The target is lipopolysaccharide assembly protein B, from bacteria.

Target sequence: MGDVRSHIERGVAYKINGQYDEALTELRQAVQLAPDNAEAHHQLGLVLGFVGEFEQSLAELERAVQIDGRNVVIRNDLALTYAMLGMYEEARAQFEEVLRQDPTNEVALKQIQFLQF

Starting nanobody, numbered sequentially along the chain: QVQLQESGGGLVQPGGSLRLSCAASGFDIRGFPMSWVRQAPGEGREWVSSIQGLNPQTFYAKSVKGRFTIARDNVKNTLYLLMDSLKSDDTAVYYCAKGSPDFPWGNLSWGQGTQVTVSS

A model of the two together, with the target as the first chain:
Amino acid sequence: MGDVRSHIERGVAYKINGQYDEALTELRQAVQLAPDNAEAHHQLGLVLGFVGEFEQSLAELERAVQIDGRNVVIRNDLALTYAMLGMYEEARAQFEEVLRQDPTNEVALKQIQFLQF
Amino acid sequence: QVQLQESGGGLVQPGGSLRLSCAASGFDIRGFPMSWVRQAPGEGREWVSSIQGLNPQTFYAKSVKGRFTIARDNVKNTLYLLMDSLKSDDTAVYYCAKGSPDFPWGNLSWGQGTQVTVSS
């Protein structure tokens, strides 16, 4: 047992150290303990991206945005994941929403230029 | 400044082999996750393979597993993609990408890539 924040913190530390199996273990536990915690879903989605599980990564990032739709960092990460998968319309929509919320967001401004066809 | 320069592409027949290179400057390749992505004509980018920085593990898309090998040369600060048993579906421009400890795709924009064409 452990609280959700401890699992997230350990998971992030493992992610930063490149220990992705350990990160996944911690972050899956965090999601199980608190299914409505946006940051748990966010971090799990990021680690899944590091290990090449992109459909699962996308699902977790989508859930994180559903929980905390005004966190532009999470939304940018979702948009970048869409773009990497070739889902350009979905990526553009997310970057446009970031820019609606934060018109000077540097990540969204830079990345949306590569999606205009 | 971080720079990545892809090379080694070319025209090859089905069943052939190629080795792609990605020369990195401005950072130590050992410290960061690195990936190969590709883009076929008229399609979006597709992740191909990744190698992680500190505890290096390698990962491959299902479509290339068993045929492609990602590797790095820490002395030359260069990432490689060894491609065997090439198929027409492998035709694409191949790009390398530098990640960060926080996010696997540190940058989705940059250089020209290197063209791989597999034609019968």

All structures and outcomes described here are model predictions, not experimental measurements.

## Trial 1: Neighbours in CDR3

Swapping the binder's Pro104 to Ala and Trp105 to Tyr is predicted to diminish binding sharply. In the starting design, Pro104 rests against target Gly49 and Phe50, while Trp105 lies against target Phe54 and Met84. The variant cannot be placed reliably on the target. This hydrophobic patch probably matters, though the two swaps cannot be judged separately. The starting design remains the template, the running best on which each trial builds.

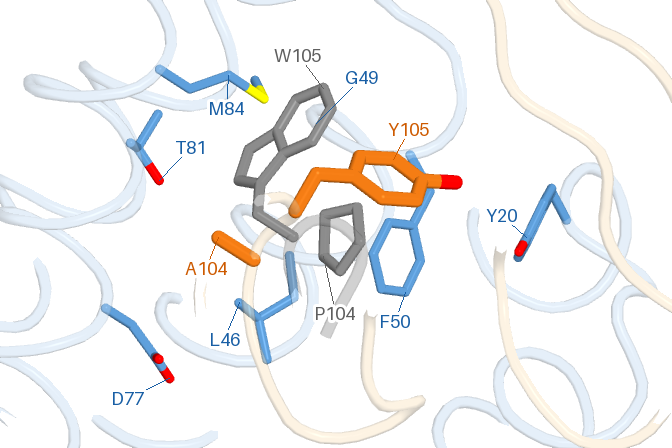
Trp105 to Tyr and Pro104 to Ala near target Gly49, Phe50 and Met84, with old side chains gray, new ones orange and target residues blue. Dashes in these pictures mark polar contacts in a single prediction; a bond that most other predictions lack is treated as absent in the text.

## Trial 2: Prolines and glycines

Pro33 to Gly, Gly53 to Pro, Leu54 to Gly and Pro104 to Gly together make the modelled interaction much weaker. Both original prolines touch target Phe50, whereas binder positions 53 and 54 in CDR2 contribute little contact. No dependable bound structure emerges. Replacing proline with glycine removes both surface and stiffness, a plausible cause, but no single swap is isolated. The template stays.

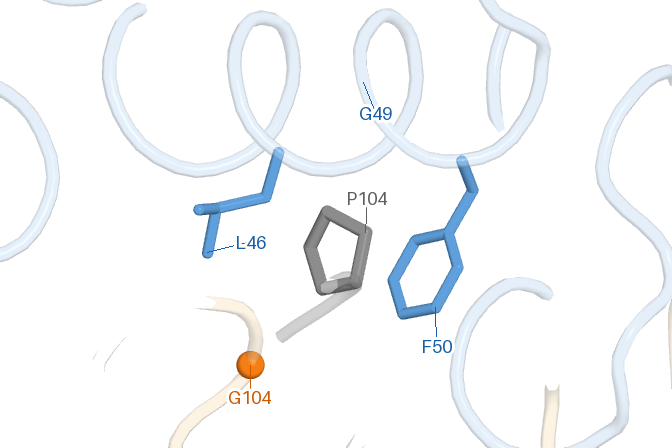
Pro104 to Gly, with the variant laid onto the earlier design's pose beside target Leu46, Gly49 and Phe50.

## Trial 3: CDR2 and CDR3 together

The combination of Gln52 to Ala, Gly53 to Arg, Phe103 to Tyr and Leu108 to Ile is predicted to boost binding. Gln52's hydrogen bonds to target Tyr20 and the Phe50 backbone disappear, and the small Ala52 settles against target Gly18 and Tyr20. Arg53 reaches target Asn17 and hydrogen bonds to the Ile16 backbone, where glycine has no steady partner. The binder's unchanged Gln57 gains a hydrogen bond to the backbone of target Tyr20.

In CDR3, Tyr103 keeps target Leu46 and Asp77, but positions 103 and 108 both let go of target Leu80. The contacts suggest a better-seated CDR2, without singling out any swap. All four carry forward into the new template.

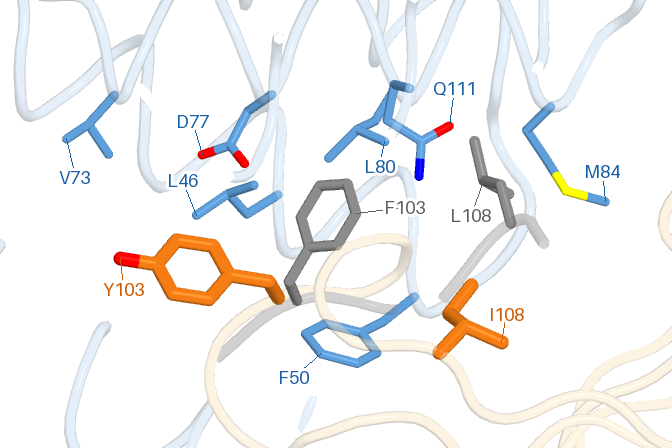
Phe103 to Tyr and Leu108 to Ile, with target Leu46, Asp77, Leu80 and Gln111.

## Trial 4: Glycine at 104

On its own, Pro104 to Gly is predicted to be damaging. The proline ring fits against target Leu46, Gly49 and Phe50, while glycine only grazes Leu46 and Phe50. The binder's neighbouring Tyr103 also loses target Leu46 and Asp77, suggesting that the proline holds the loop in shape as well as filling space. The template keeps it.

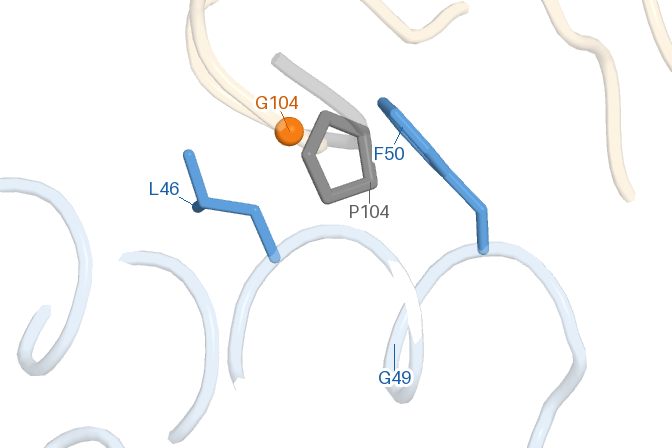
Pro104 to Gly beside target Leu46, Gly49 and Phe50.

## Trial 5: Tryptophan at 50

With the binder's Ser50 swapped to Trp, the modelled interaction gets far weaker. The serine just brushes target Phe50, whereas tryptophan presses against target Phe50, Gly52 and Phe54. However, the binder's framework Trp47 loses target Val51 and Gly52, and Gln57 loses its hydrogen bond to the target backbone. The large ring seems to win its contacts by displacing others, and the swap is dropped.

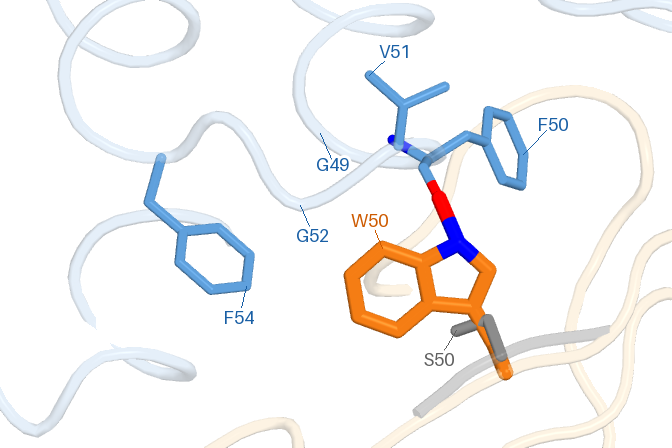
Binder Ser50 to Trp among target Phe50, Val51, Gly52 and Phe54.

## Trial 6: Aspartate at 101

Pro101 to Asp is predicted to be highly damaging. Either residue at this CDR3 position touches target Ile16, and the only lost contact is between binder Trp110 and target Met84. The contacts do not explain so large an effect. The template is unchanged.

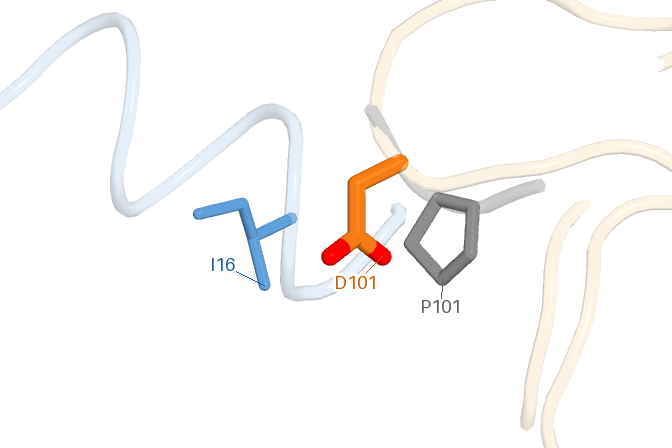
Pro101 to Asp next to target Ile16.

## Trial 7: Serine at 28

Swapping Asp28 to Ser is predicted to be tolerated, with essentially no change. Neither side chain at this CDR1 position has a lasting contact with the target. Elsewhere, binder Gln57 gains a hydrogen bond to target Asp21, while binder Trp47 slips off target Val51. The template retains Asp28.

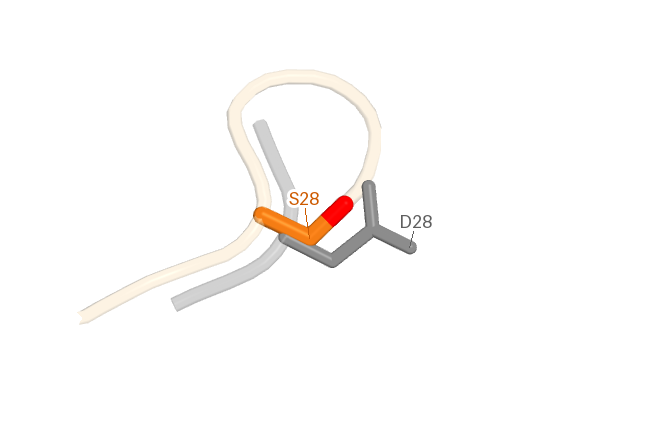
Asp28 to Ser, with no target residue close enough to draw.

## Trial 8: Charge and length in CDR2

Together, Arg53 to Glu and Gln57 to Asn are predicted to diminish binding. Glu53 spreads across target Ile16, Asn17, Gly18 and Tyr20 and hydrogen bonds to Tyr20, but arginine's bond to the Ile16 backbone is gone. The shorter Asn57 bonds to the target backbone at Gly18 instead of Tyr20 and no longer touches Asp21. The original network may have better geometry, although the contacts alone do not show it. Neither swap is kept.

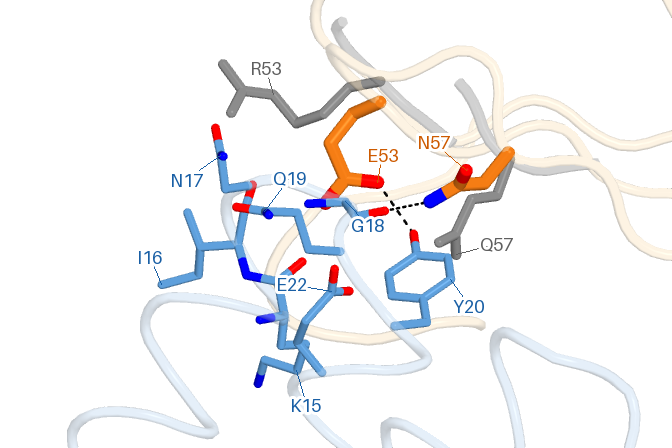
Arg53 to Glu and Gln57 to Asn along target Ile16, Asn17, Gly18 and Tyr20.

## Trial 9: Positions 52 and 59

The modelled interaction becomes much weaker with Ala52 to Tyr and Phe59 to Asp. Tyr52 keeps target Tyr20 and trades Gly18 for Phe50, including a hydrogen bond to its backbone. The template's Phe59 covers target Tyr20 and Val51, but Asp59 hardly reaches the surface, and binder Trp47 loses target Val51 and Gly52. A short, charged side chain probably suits this greasy spot poorly, and bulk at 52 may contribute. The template stands.

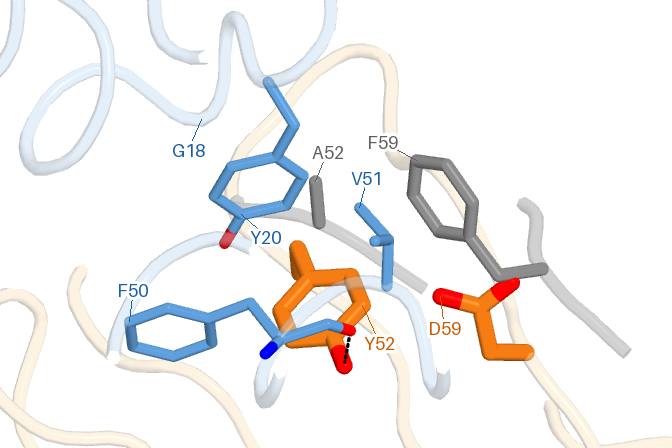
Ala52 to Tyr and Phe59 to Asp, with target Gly18, Tyr20, Phe50 and Val51.

## Trial 10: Positions 54 and 101

Pairing Leu54 to Gly with Pro101 to Asp is predicted to be advantageous. Position 54 gives up a glancing contact with target Asn17, and Asp101 stays against target Ile16. The binder's Asp102 now forms a salt bridge with target Lys15 and touches Leu46, though it also approaches the like charge of target Asp77. Binder Arg53 loses its hydrogen bond to the target backbone.

In trial 6, Asp101 alone is predicted to be highly damaging on this same template, so its effect depends on position 54. Perhaps glycine lets the loops settle differently. Both swaps enter the template.

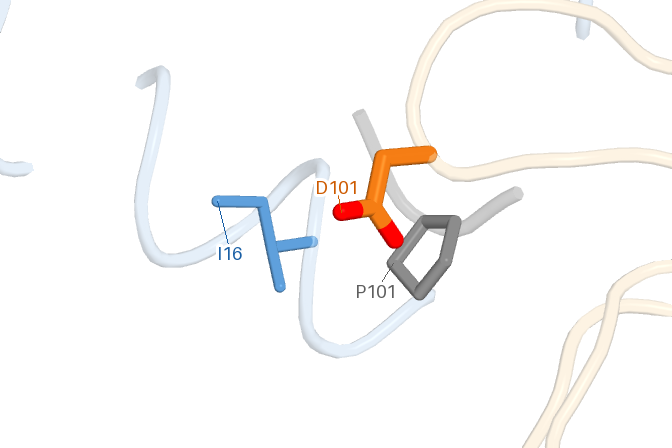
Pro101 to Asp beside target Ile16.

## Trial 11: Positions 33 and 101

Pro33 to Leu with Asp101 to Trp is predicted to diminish binding greatly. The template's residues meet target Phe50 and Ile16, respectively, but the variant finds no convincing position on the target. One or both of the larger side chains may not fit. Both swaps are discarded.

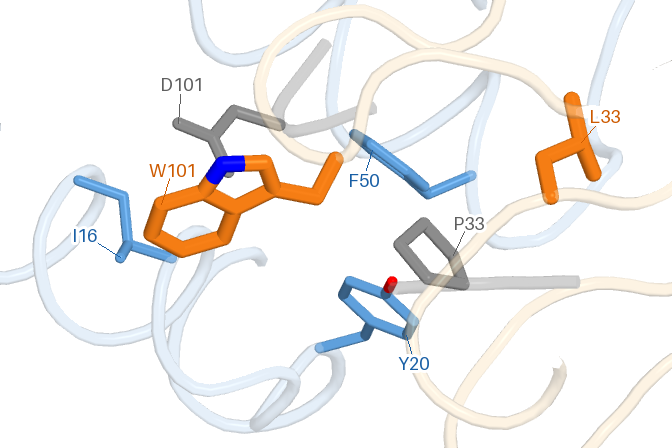
Asp101 to Trp and Pro33 to Leu near target Ile16, Tyr20 and Phe50.

## Trial 12: Positions 33 and 102

After Pro33 to Met and Asp102 to Tyr, the modelled interaction is far weaker. Met33 still touches target Phe50, but neutral Tyr102 cannot form the salt bridge to target Lys15 and leans on Ile16 instead. The binder shifts, and its Ala52 and Arg53 come away from target Gly18 and Asn17. The lost charge pair, the added bulk or both could be responsible. The template does not change.

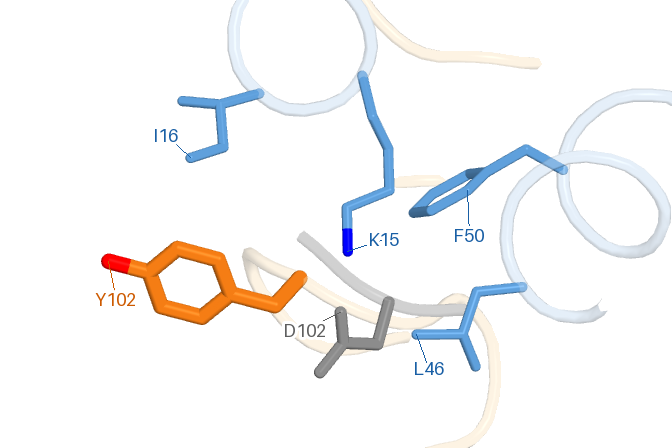
Asp102 to Tyr, with target Lys15, Ile16, Leu46 and Phe50.

## Trial 13: Valine at 104

Pro104 to Val is predicted to be severely damaging. Valine keeps target Gly49 and Phe50 but misses Met84, and the binder moves, losing CDR2 contacts with target Asn17, Gly18 and Gln19. Since glycine also falls short here, proline's particular shape and backbone constraint seem to matter more than hydrophobicity alone. Pro104 stays.

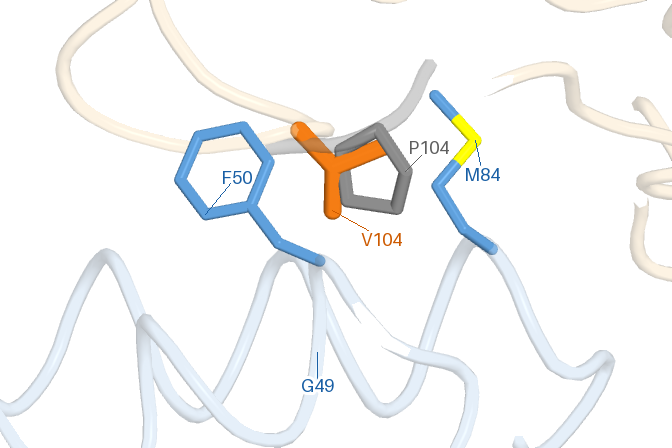
Pro104 to Val beside target Gly49, Phe50 and Met84.

## Trial 14: Position 28 revisited

On the current template, Asp28 to Ser leaves the modelled interaction about the same. Again neither residue steadily engages the target, so this charge appears unimportant to the interface. The swap is not adopted.

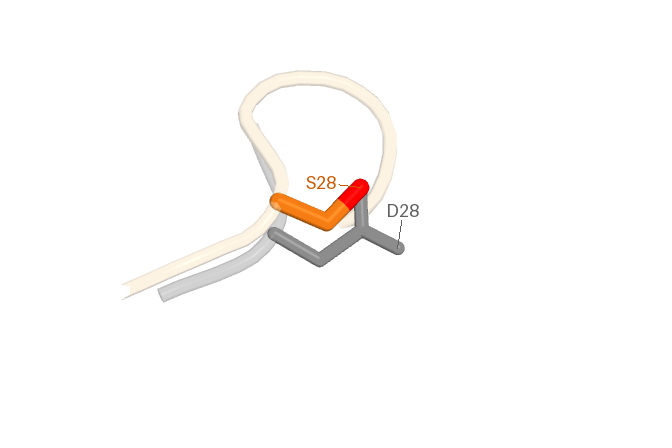
Asp28 to Ser, with no target residue near enough to show.

## Trial 15: Positions 33 and 100

Predicted binding diminishes steeply with Pro33 to Gly and Ser100 to Asp. Gly33 loses hold of target Phe50, which position 100 only skims before and after. Binder Tyr103 gains hydrogen bonds to target Thr81, but binder Gln57 loses its bonds to target Glu22 and the Asp21 backbone. Losing the proline is a likely factor, though the new charge may also contribute. The template remains as it is.

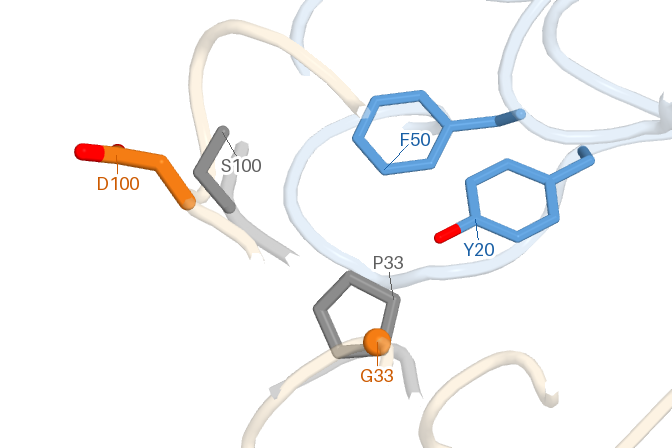
Pro33 to Gly and Ser100 to Asp near target Tyr20 and Phe50.

## Trial 16: Isoleucine at 33

By itself, Pro33 to Ile makes the modelled interaction much weaker. Proline sits against target Phe50, whereas the isoleucine variant yields no reliable complex. This trial isolates position 33 and suggests that it needs the compact, rigid ring, which the template retains.

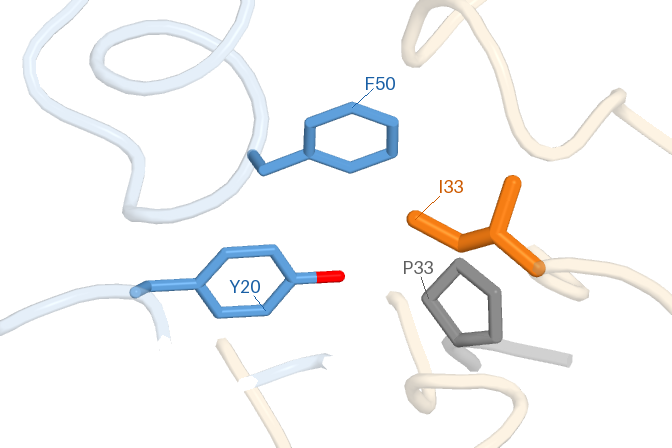
Pro33 to Ile beside target Tyr20 and Phe50.

## Trial 17: Phenylalanine at 103

With Tyr103 to Phe, the modelled interaction gets stronger. Both rings lie against target Leu46, Asp77 and Leu80, and removing the hydroxyl costs a hydrogen bond to Asp77. That bond may not repay the cost of taking a polar group out of water. The result also hints that the gain in trial 3 comes from its other swaps, although the background has since changed. This variant becomes the template.

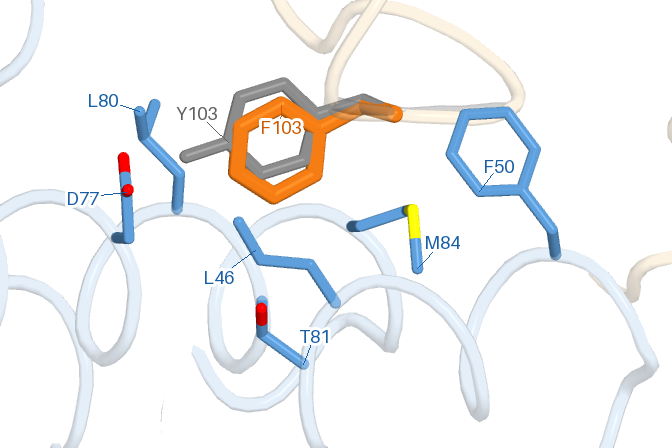
Tyr103 to Phe among target Leu46, Asp77 and Leu80.

## What this target wants

The design from trial 17 is the best overall and is predicted to bind far better than the start. It carries Gln52 to Ala, Gly53 to Arg, Leu54 to Gly, Pro101 to Asp and Leu108 to Ile.

Final sequence: QVQLQESGGGLVQPGGSLRLSCAASGFDIRGFPMSWVRQAPGEGREWVSSIARGNPQTFYAKSVKGRFTIARDNVKNTLYLLMDSLKSDDTAVYYCAKGSDDFPWGNISWGQGTQVTVSS

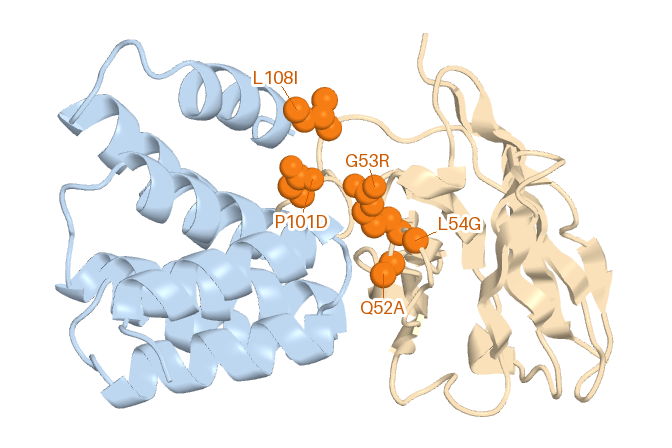
The whole final complex, with the target pale blue, the binder pale orange and side chains that differ from the start as orange spheres.

The predictions favor a rigid, hydrophobic centre, with binder Pro33 and Pro104 against target Phe50. Aromatic binder residues surround it: Trp47 on target Gly52 and Phe54, Trp105 on target Phe54 and Met84, and Phe59 on target Tyr20 and Val51. At 103, phenylalanine is preferred to tyrosine beside target Leu46 and Leu80.

Around this centre, they favor a small Ala52 together with Arg53 and Gln57 along the target's Asn17 to Glu22 stretch. An acidic Asp102 pairs with target Lys15, and Ile108 rests against target Lys110, Gln111 and Phe114. Asp101 is favored only alongside Gly54.

The predictions argue against replacing Pro33 or Pro104, or crowding binder position 50 with tryptophan. Less directly, because those swaps come in pairs, they also argue against giving up Phe59, Asp102 or the Arg53 and Gln57 combination.